# Designing a nanobody against a helical face of a DUF2018 protein

A tyrosine set among acidic side chains marks this site on a DUF2018 family protein from Campylobacterales. Nearby on the same helical surface lie valine, methionine and leucine side chains, bordered by further charged residues.

Target sequence, possibly one domain of the protein: MSELQYLPLLNVEYFKAFNNTENIEIQNAVKISLMMVKGFREILDELNFDEEKLRTLQFNLDDNYEVVEEIFKTMNESEIKKNLDDLLTQMVKLEMEIGDLILEHRHAS

Starting nanobody (VHH): EVQLVESGGGVVQPGGSLRLSCVASRIIDDSFQIAWYRQTPGNQRDWLATITKSGRTLYADSVKGRFTVSRDNAKNTVYLQMNSLRPEDTALYYCRDSYAIYWGQGTLVTVSS

A model of the two together, with the target as the first chain:
């Protein structure tokens, strides 16, 4: 838990790196990823732990990761590909943190 | 619910190697990632490494360059290859998949002369 932090994907500079691409699939996948980070923060801000919402977010993160990874694999080397590589890494970290939170909460109960 | 079972632990001397296995009792192909952790008495579990279903790997700085995670889908198994082992690597080692709701029993690694 303490070593794994979700990426600050809400940083405007990070998001801007993807808005300049002409590939609409990449733009959509990044936008969905940012919405997932926002959703995660909203769930964490709730007074009551909501495991069902966190699991739904995990599943959605899985699906979005597969879309981005398939695009990434087909790309030539570029600054955009490097930025997608970083995004994929951060999606993995976020999904792992969600799973750890659920396990931690269940273990504490 | 699918459980993962850790194995391959044992006693090795410093500088030695071990390969741990993480085997699912049933495959769920939708498992996004499988991650390795370790725990010493009185401490929280520390994340070590992960591998996604697409093969992407991540490592904690403490093990990068010494540990390697790999996946054999035909055997429904994820491995943790541990090289250049040190006494501070002595711990119970656990794996979990993305959707785990319980920790397994773990497999004990002891690095001692």
């Amino acid at each position: 838990m303490s070593e794994l932090q979700y990426l600050p994907l809400l940083n405007v500079e990070y998001f801007k790196a993807f808005n300049n691409t002409e590939n609409i699939e990449i733009q959509n996948a990044v936008k969905i990823s940012l919405m997932m980070v926002k959703g995660f923060r909203e769930i964490l801000d709730e007074l009551n732990f909501d495991e069902e919402k966190l699991r739904t977010l995990q599943f959605n993160l899985d699906d979005n990761y597969e879309v981005v990874e398939e695009i990434f694999k087909t790309m030539n080397e570029s600054e955009i590909k490097k930025n997608l590589d970083d995004l994929l890494t951060q999606m993995v970290k976020l999904e792992m943190e969600i799973g750890d939170l659920i396990l931690e909460h269940r273990h504490a109960s | 619910e699918v459980q993962l079972v850790e194995s391959g632990g044992g006693v090795v001397q410093p500088g030695g190697s071990l390969r741990l296995s993480c085997v699912a009792s049933r495959i769920i192909d939708d498992s996004f990632q499988i991650a390795w952790y370790r725990q010493t008495p009185g401490n929280q579990r520390d994340w070590l490494a992960t591998i996604t279903k697409s093969g992407r790997t991540l490592y904690a700085d403490s093990v990068k360059g010494r540990f390697t995670v790999s996946r054999d889908n035909a055997k429904n198994t994820v491995y943790l290859q541990m090289n250049s082992l040190r006494p501070e690597d002595t711990a119970l080692y656990y794996c979990r998949d993305s959707y785990a709701i319980y920790w397994g029993q773990g497999t004990l690694v002891t690095v001692s002369s």

All structures and effects described here are predicted by models, and none has been checked by experiment. Numbering runs sequentially along each chain, not by an antibody scheme. Every mutation is in the binder, and each mutant is made from and compared with the template, the best design so far.

## CDR2 and its neighbours across the interface

What happens when p.Arg56Asn is paired with p.Ile101Tyr? Binder Arg56 forms salt bridges with target Glu69 and Asp85, hydrogen-bonds to Tyr65 and rests on Leu88, while binder Ile101 lies against target Arg106.

Prediction: The mutant is a much poorer predicted binder. Asn56 makes only a hydrogen bond to target Glu69, although Tyr101 spreads over more of the target. The lost salt bridges may outweigh that added packing, but the two effects cannot be separated.

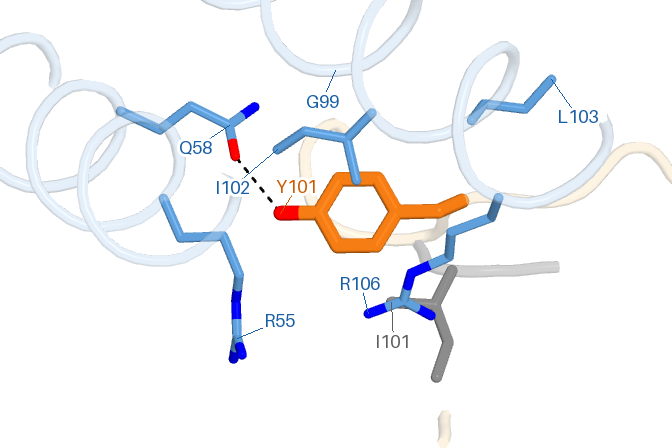
The p.Ile101Tyr site, with the old side chain gray, the new one orange and target residues, including Arg55, Gln58, Leu103 and Arg106, blue. Each close-up shows one of several predicted models, with close polar atoms joined by dashes; a bond that most other predictions lack is treated as absent in the text.

How do p.Gln33Tyr and p.Leu58Asp fare together? Binder Gln33, in CDR1, hydrogen-bonds to target Glu95 and the Val92 backbone and touches Met96. Binder Leu58, in CDR2, covers target Thr89 and Val92.

Prediction: The pair is predicted to be neutral and is not kept. Tyr33 still reaches target Glu95 and Met96, while Asp58 only grazes the surface. Both positions may tolerate change, or their effects may cancel.

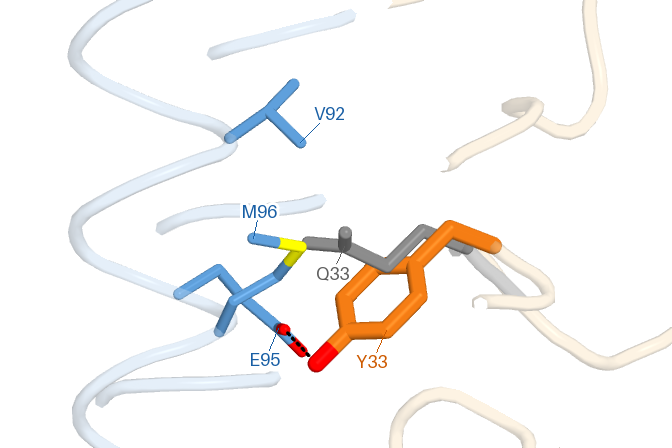
The p.Gln33Tyr site beside target Val92, Glu95 and Met96.

What does p.Ser98Gly do? This CDR3 serine hydrogen-bonds to target Glu95 through its hydroxyl and to target Gln58 through its backbone.

Prediction: It is predicted to weaken binding greatly. Gly98 retains only the backbone bond. Losing the hydroxyl is a likely cause, and glycine may also loosen the loop.

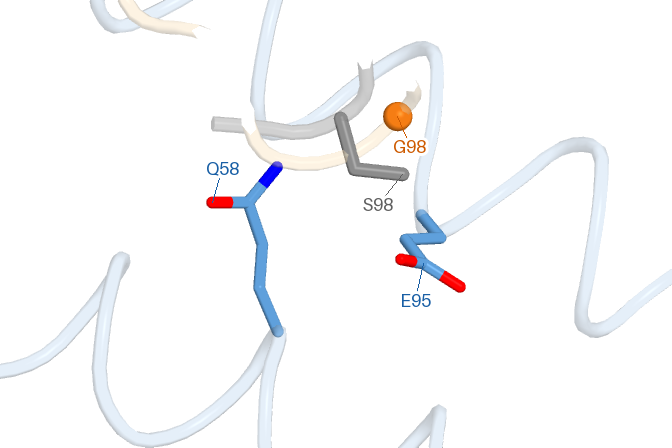
The p.Ser98Gly site with target Gln58 and Glu95.

What about p.Arg56Thr alone, replacing the arginine that spans target Glu69 and Asp85?

Prediction: The mutation is predicted to be strongly deleterious. No reliable placement of the binder emerges, so new contacts cannot be read. A short, uncharged side chain presumably cannot link the two acids.

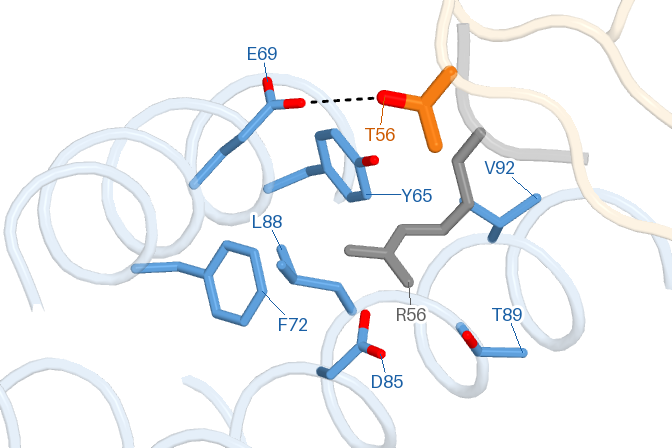
The p.Arg56Thr site among target Tyr65, Glu69, Asp85 and Leu88.

## CDR3 and the acids along the helix

What follows from p.Leu58Phe with p.Arg96His? Binder Leu58 sits on target Thr89 and Val92. Binder Arg96 pairs with target Asp100, hydrogen-bonds to the target's Met96 backbone and lies along Gly99 and Leu103.

Prediction: Predicted binding is far weaker. Phe58 keeps the leucine's partners, but His96 merely brushes target Leu103. The missing salt bridge is the likelier cause, though neither mutation is tested alone.

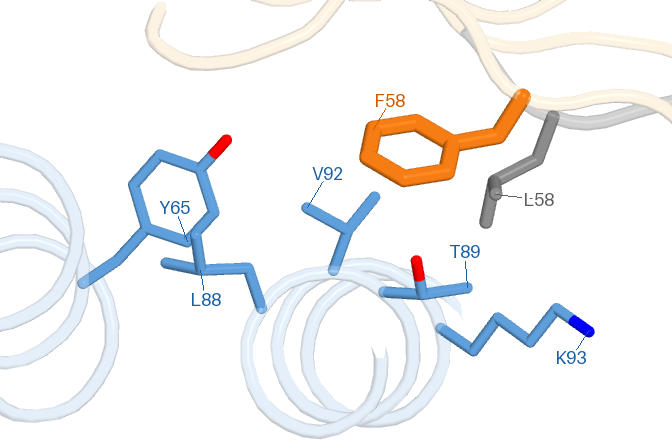
The p.Leu58Phe site near target Thr89, Val92 and Lys93.

How does p.Ala100Tyr behave, given that the alanine's backbone hydrogen-bonds to target Arg55?

Prediction: This is a poorer predicted binder. Tyr100 finds no lasting partner, and binder Arg96 and Ile101 lose contacts too. The bulky ring probably disturbs how CDR3 sits.

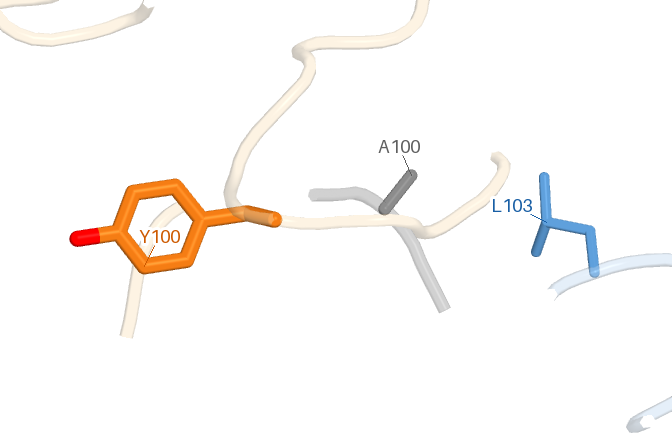
The p.Ala100Tyr site with target Leu103.

What is the effect of p.Ser98His, at the serine bonded to target Gln58 and Glu95?

Prediction: It is predicted to be deleterious. His98 preserves both bonds, yet binder Phe32 loses its packing against target Asp62, Tyr65 and Val92. A larger hydrogen-bond donor seems to fit only at the expense of CDR1.

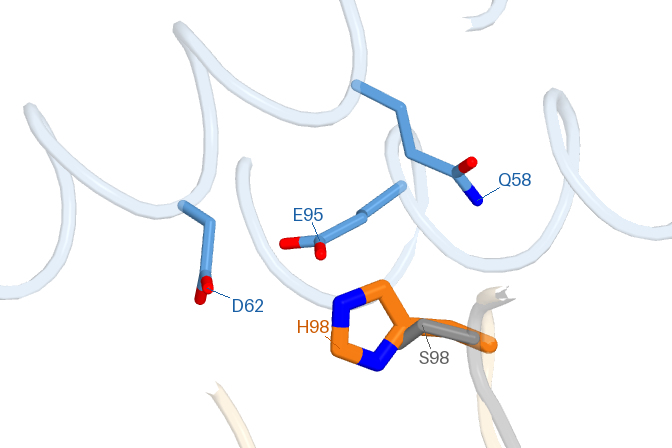
The p.Ser98His site with target Gln58, Asp62 and Glu95.

## The CDR2 tip beside target Tyr65

What if p.Ser54Lys accompanies p.Ser98Asp? Binder Ser54 hydrogen-bonds to target Tyr65 and touches Glu69, while binder Ser98 bonds to target Gln58 and Glu95.

Prediction: Together they are predicted to weaken binding sharply. Lys54 gains a salt bridge to target Glu70, but Asp98 puts a negative charge beside target Glu95, and binder Phe32 again loses packing. Repulsion between the acids plausibly contributes.

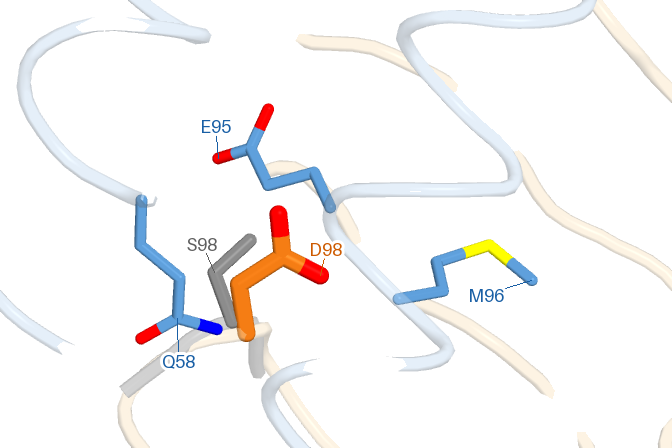
The p.Ser98Asp site with target Gln58, Glu95 and Met96.

And p.Ser54Asn, at the same serine next to target Tyr65 and Glu69?

Prediction: The mutation is predicted to be beneficial, and this mutant becomes the template. Asn54 only skims target Tyr65, Glu66 and Glu69, while binder Thr52 and Lys53 lose contacts. The contacts do not explain the gain.

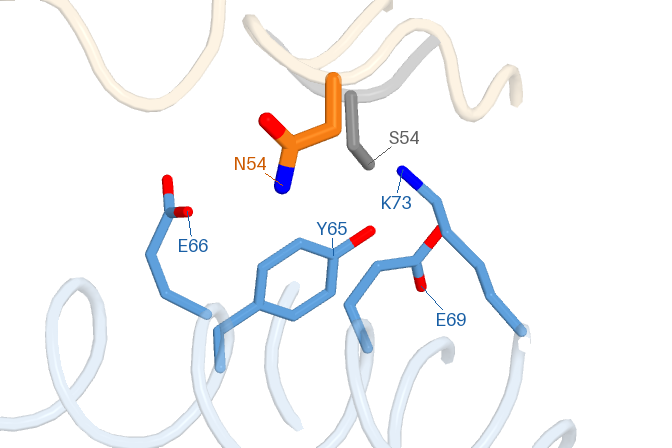
The p.Ser54Asn site near target Tyr65, Glu66, Glu69 and Lys73.

## The nonpolar centre and its borders

How does the template respond to p.Gln33Leu with p.Arg96Phe? Binder Gln33 contacts target Val92, Glu95 and Met96, and binder Arg96 forms the salt bridge to target Asp100.

Prediction: The result is a poorer predicted binder. Leu33 leans on target Glu95 and Met96, and binder Phe96 on target Gly99 and Leu103, but the polar bonds at both positions vanish. Packing may be an inadequate substitute, especially for the salt bridge.

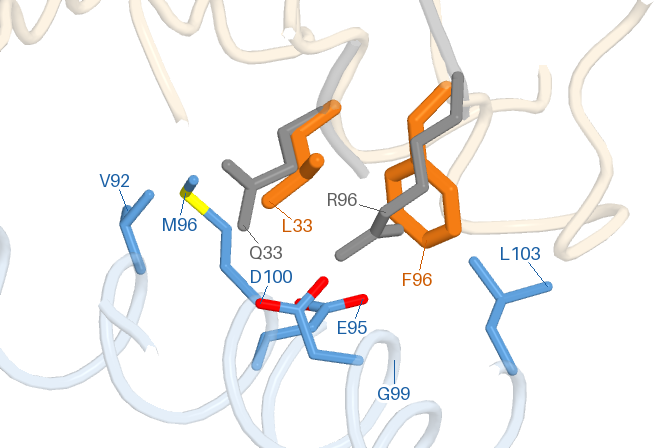
The p.Arg96Phe and p.Gln33Leu sites with target Glu95, Met96, Asp100 and Leu103.

What comes of p.Asn54Pro plus p.Tyr99Phe? Binder Asn54 is in faint contact around target Tyr65. Binder Tyr99 lies on target Gln58 and Phe59, with a backbone bond to target Arg55.

Prediction: The combination is predicted to be deleterious. Phe99 keeps those contacts and Pro54 settles against target Tyr65 and Glu69, but binder Phe32 loses packing. Proline's rigidity or the missing hydroxyl could be responsible.

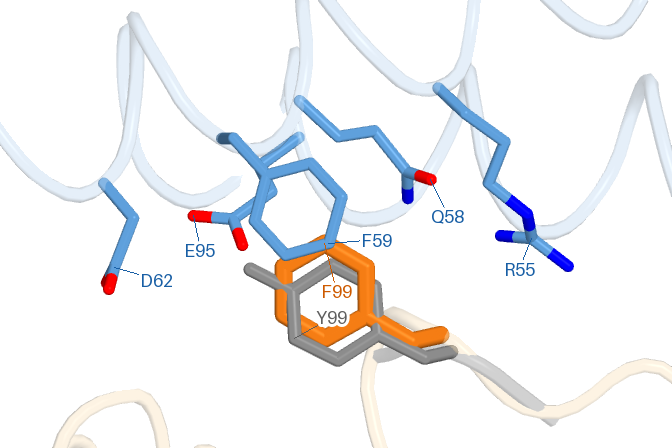
The p.Tyr99Phe site with target Arg55, Gln58, Phe59 and Asp62.

What do p.Gln33Ala and p.Leu58Val do? Binder Gln33 bonds to target Glu95 and the Val92 backbone, while binder Leu58 now touches target Thr89, Val92 and Lys93.

Prediction: They are predicted to strengthen binding, and both join p.Ser54Asn in the template. Ala33 scarcely reaches target Met96, and Val58 keeps the leucine's partners. Binder Trp47 gains packing against target Leu4 and Lys93, as does binder Thr50 against target Val92. Smaller side chains may let their neighbours settle closer, though neither mutation can be credited alone.

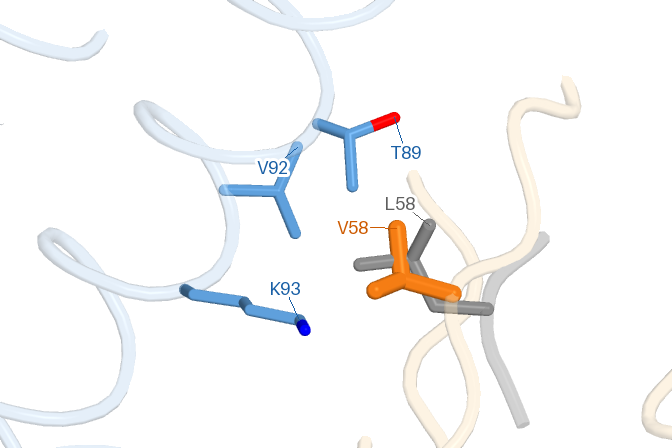
The p.Leu58Val site against target Thr89, Val92 and Lys93.

## The CDR3 tip and its surroundings

What results from p.Tyr99Leu? In this template the tyrosine rests against target Arg55, Gln58 and Phe59 and hydrogen-bonds to Asp62.

Prediction: A large loss of binding is predicted. Leu99 holds the backbone bond to target Arg55 and still meets Gln58 and Phe59, but cannot bond to Asp62. The site appears to favor a broad ring tipped with a hydroxyl.

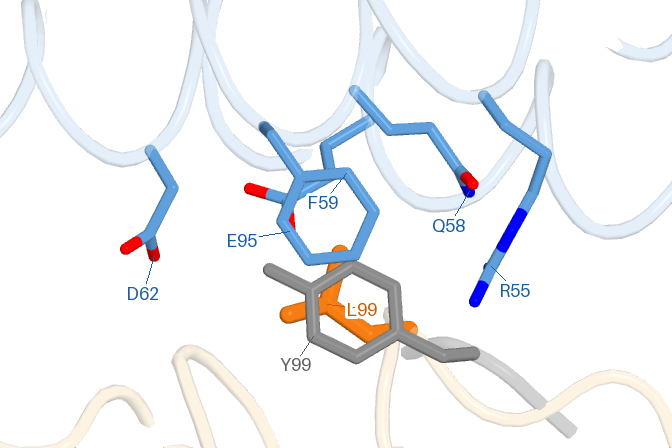
The p.Tyr99Leu site with target Arg55, Gln58, Phe59 and Asp62.

How about p.Tyr59Phe with p.Ile101Thr? Binder Tyr59 only just reaches target Glu3 and Lys93, and binder Ile101 touches target Arg106.

Prediction: Predicted binding is essentially unchanged, so the template stays. The binder's Phe59 remains peripheral, while Thr101 keeps the contact with target Arg106 and adds a backbone bond to His107. These edge positions seem permissive.

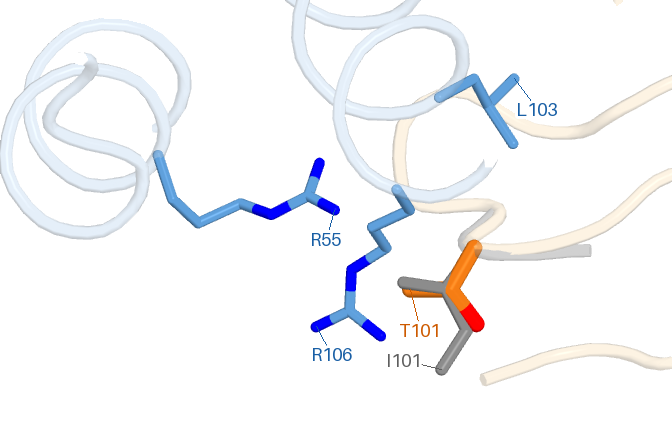
The p.Ile101Thr site near target Arg55, Leu103 and Arg106.

What happens with p.Ser98Pro and p.Tyr99Thr, replacing the side chains bonded to target Glu95 and Asp62, respectively?

Prediction: The mutant is a far poorer predicted binder. Pro98 makes backbone bonds and presses against target Glu95 and Met96, but Thr99 only grazes target Arg55. Losing both side-chain bonds and the ring's packing probably explains the decline.

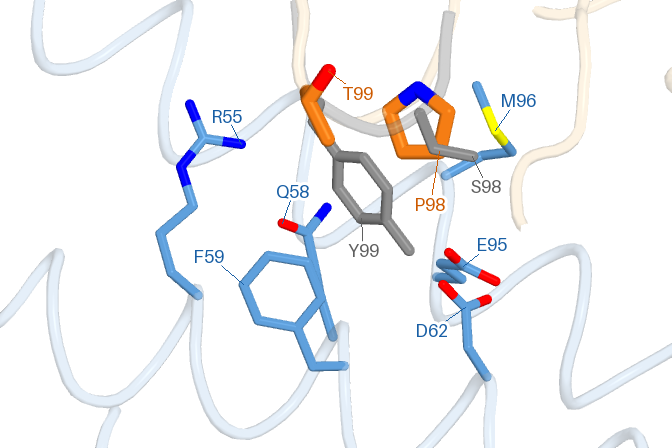
The p.Ser98Pro and p.Tyr99Thr sites with target Arg55, Gln58, Asp62 and Glu95.

How does p.Arg56Lys fare alongside p.Tyr99Leu? Binder Arg56 bridges target Glu69 and Asp85 and bonds to Tyr65 and Thr89. Binder Tyr99 stretches from target Arg55 to Asp62.

Prediction: The pair is predicted to be highly deleterious. The binder shifts on the target, and Lys56 keeps target Asp85 and Thr89 but loses Tyr65 and Glu69. Leu99 touches target Asp62 without bonding. Lysine may lack arginine's spread of donors, but p.Tyr99Leu is already very costly alone, leaving lysine's share uncertain.

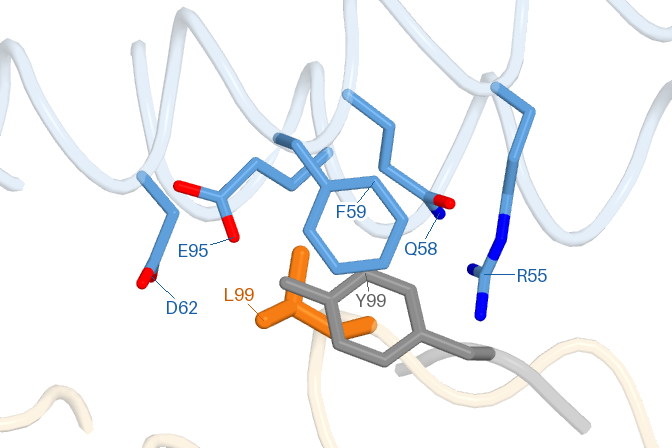
The p.Tyr99Leu site among target Arg55, Gln58, Phe59, Asp62 and Glu95.

What do p.Phe32Tyr and p.Ser98Ala bring? Binder Phe32 nestles against target Asp62, Tyr65 and Glu95, and binder Ser98 bonds to target Gln58 and Glu95.

Prediction: They are predicted to weaken binding. Tyr32 keeps the same partners, whereas Ala98 touches target Glu95 without a hydrogen bond. That loss is the likelier cause, in line with the glycine mutant, although Tyr32 may contribute.

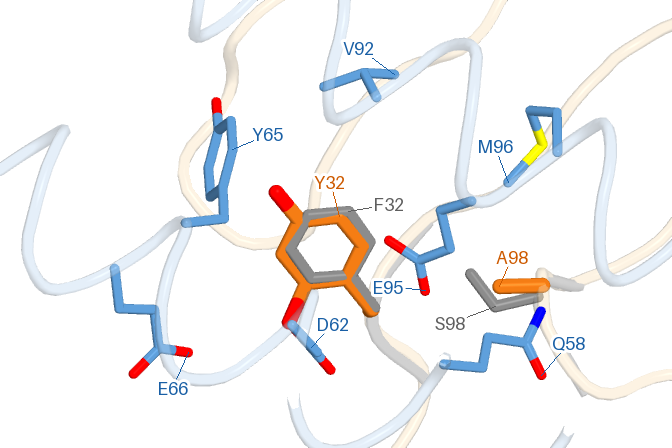
The p.Ser98Ala and p.Phe32Tyr sites with target Gln58, Asp62, Tyr65 and Glu95.

## The whole interface

The best design carries p.Gln33Ala, p.Ser54Asn and p.Leu58Val. It is a far better predicted binder than the starting nanobody, and its interface is modelled with confidence.

Final sequence: EVQLVESGGGVVQPGGSLRLSCVASRIIDDSFAIAWYRQTPGNQRDWLATITKNGRTVYADSVKGRFTVSRDNAKNTVYLQMNSLRPEDTALYYCRDSYAIYWGQGTLVTVSS

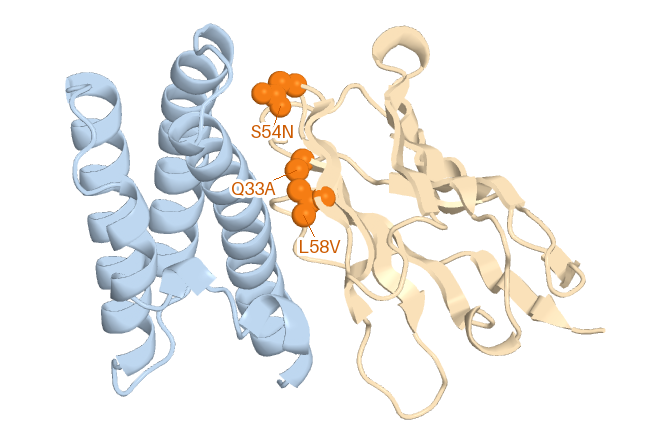
The final complex, with the target pale blue, the binder pale orange and the side chains that differ from the start as orange spheres.

What does this target want from a binder? The predictions favor partners for its acidic side chains. Long, positive arginines suit binder position 56, between target Glu69 and Asp85, and probably position 96, opposite target Asp100. Position 98 favors a small hydrogen-bond donor, serine, facing target Glu95, and position 99 a tyrosine that covers target Gln58 and Phe59 while reaching Asp62.

Binder Phe32, Trp47, Thr50 and Trp103 supply packing around these anchors. The predictions also favor asparagine at 54 and, as a pair, small side chains at 33 and 58. They argue against shortening or neutralizing the arginines, adding bulk at 98 or 100, placing an acid beside target Glu95, and giving up the hydroxyl at 98 or the tyrosine at 99.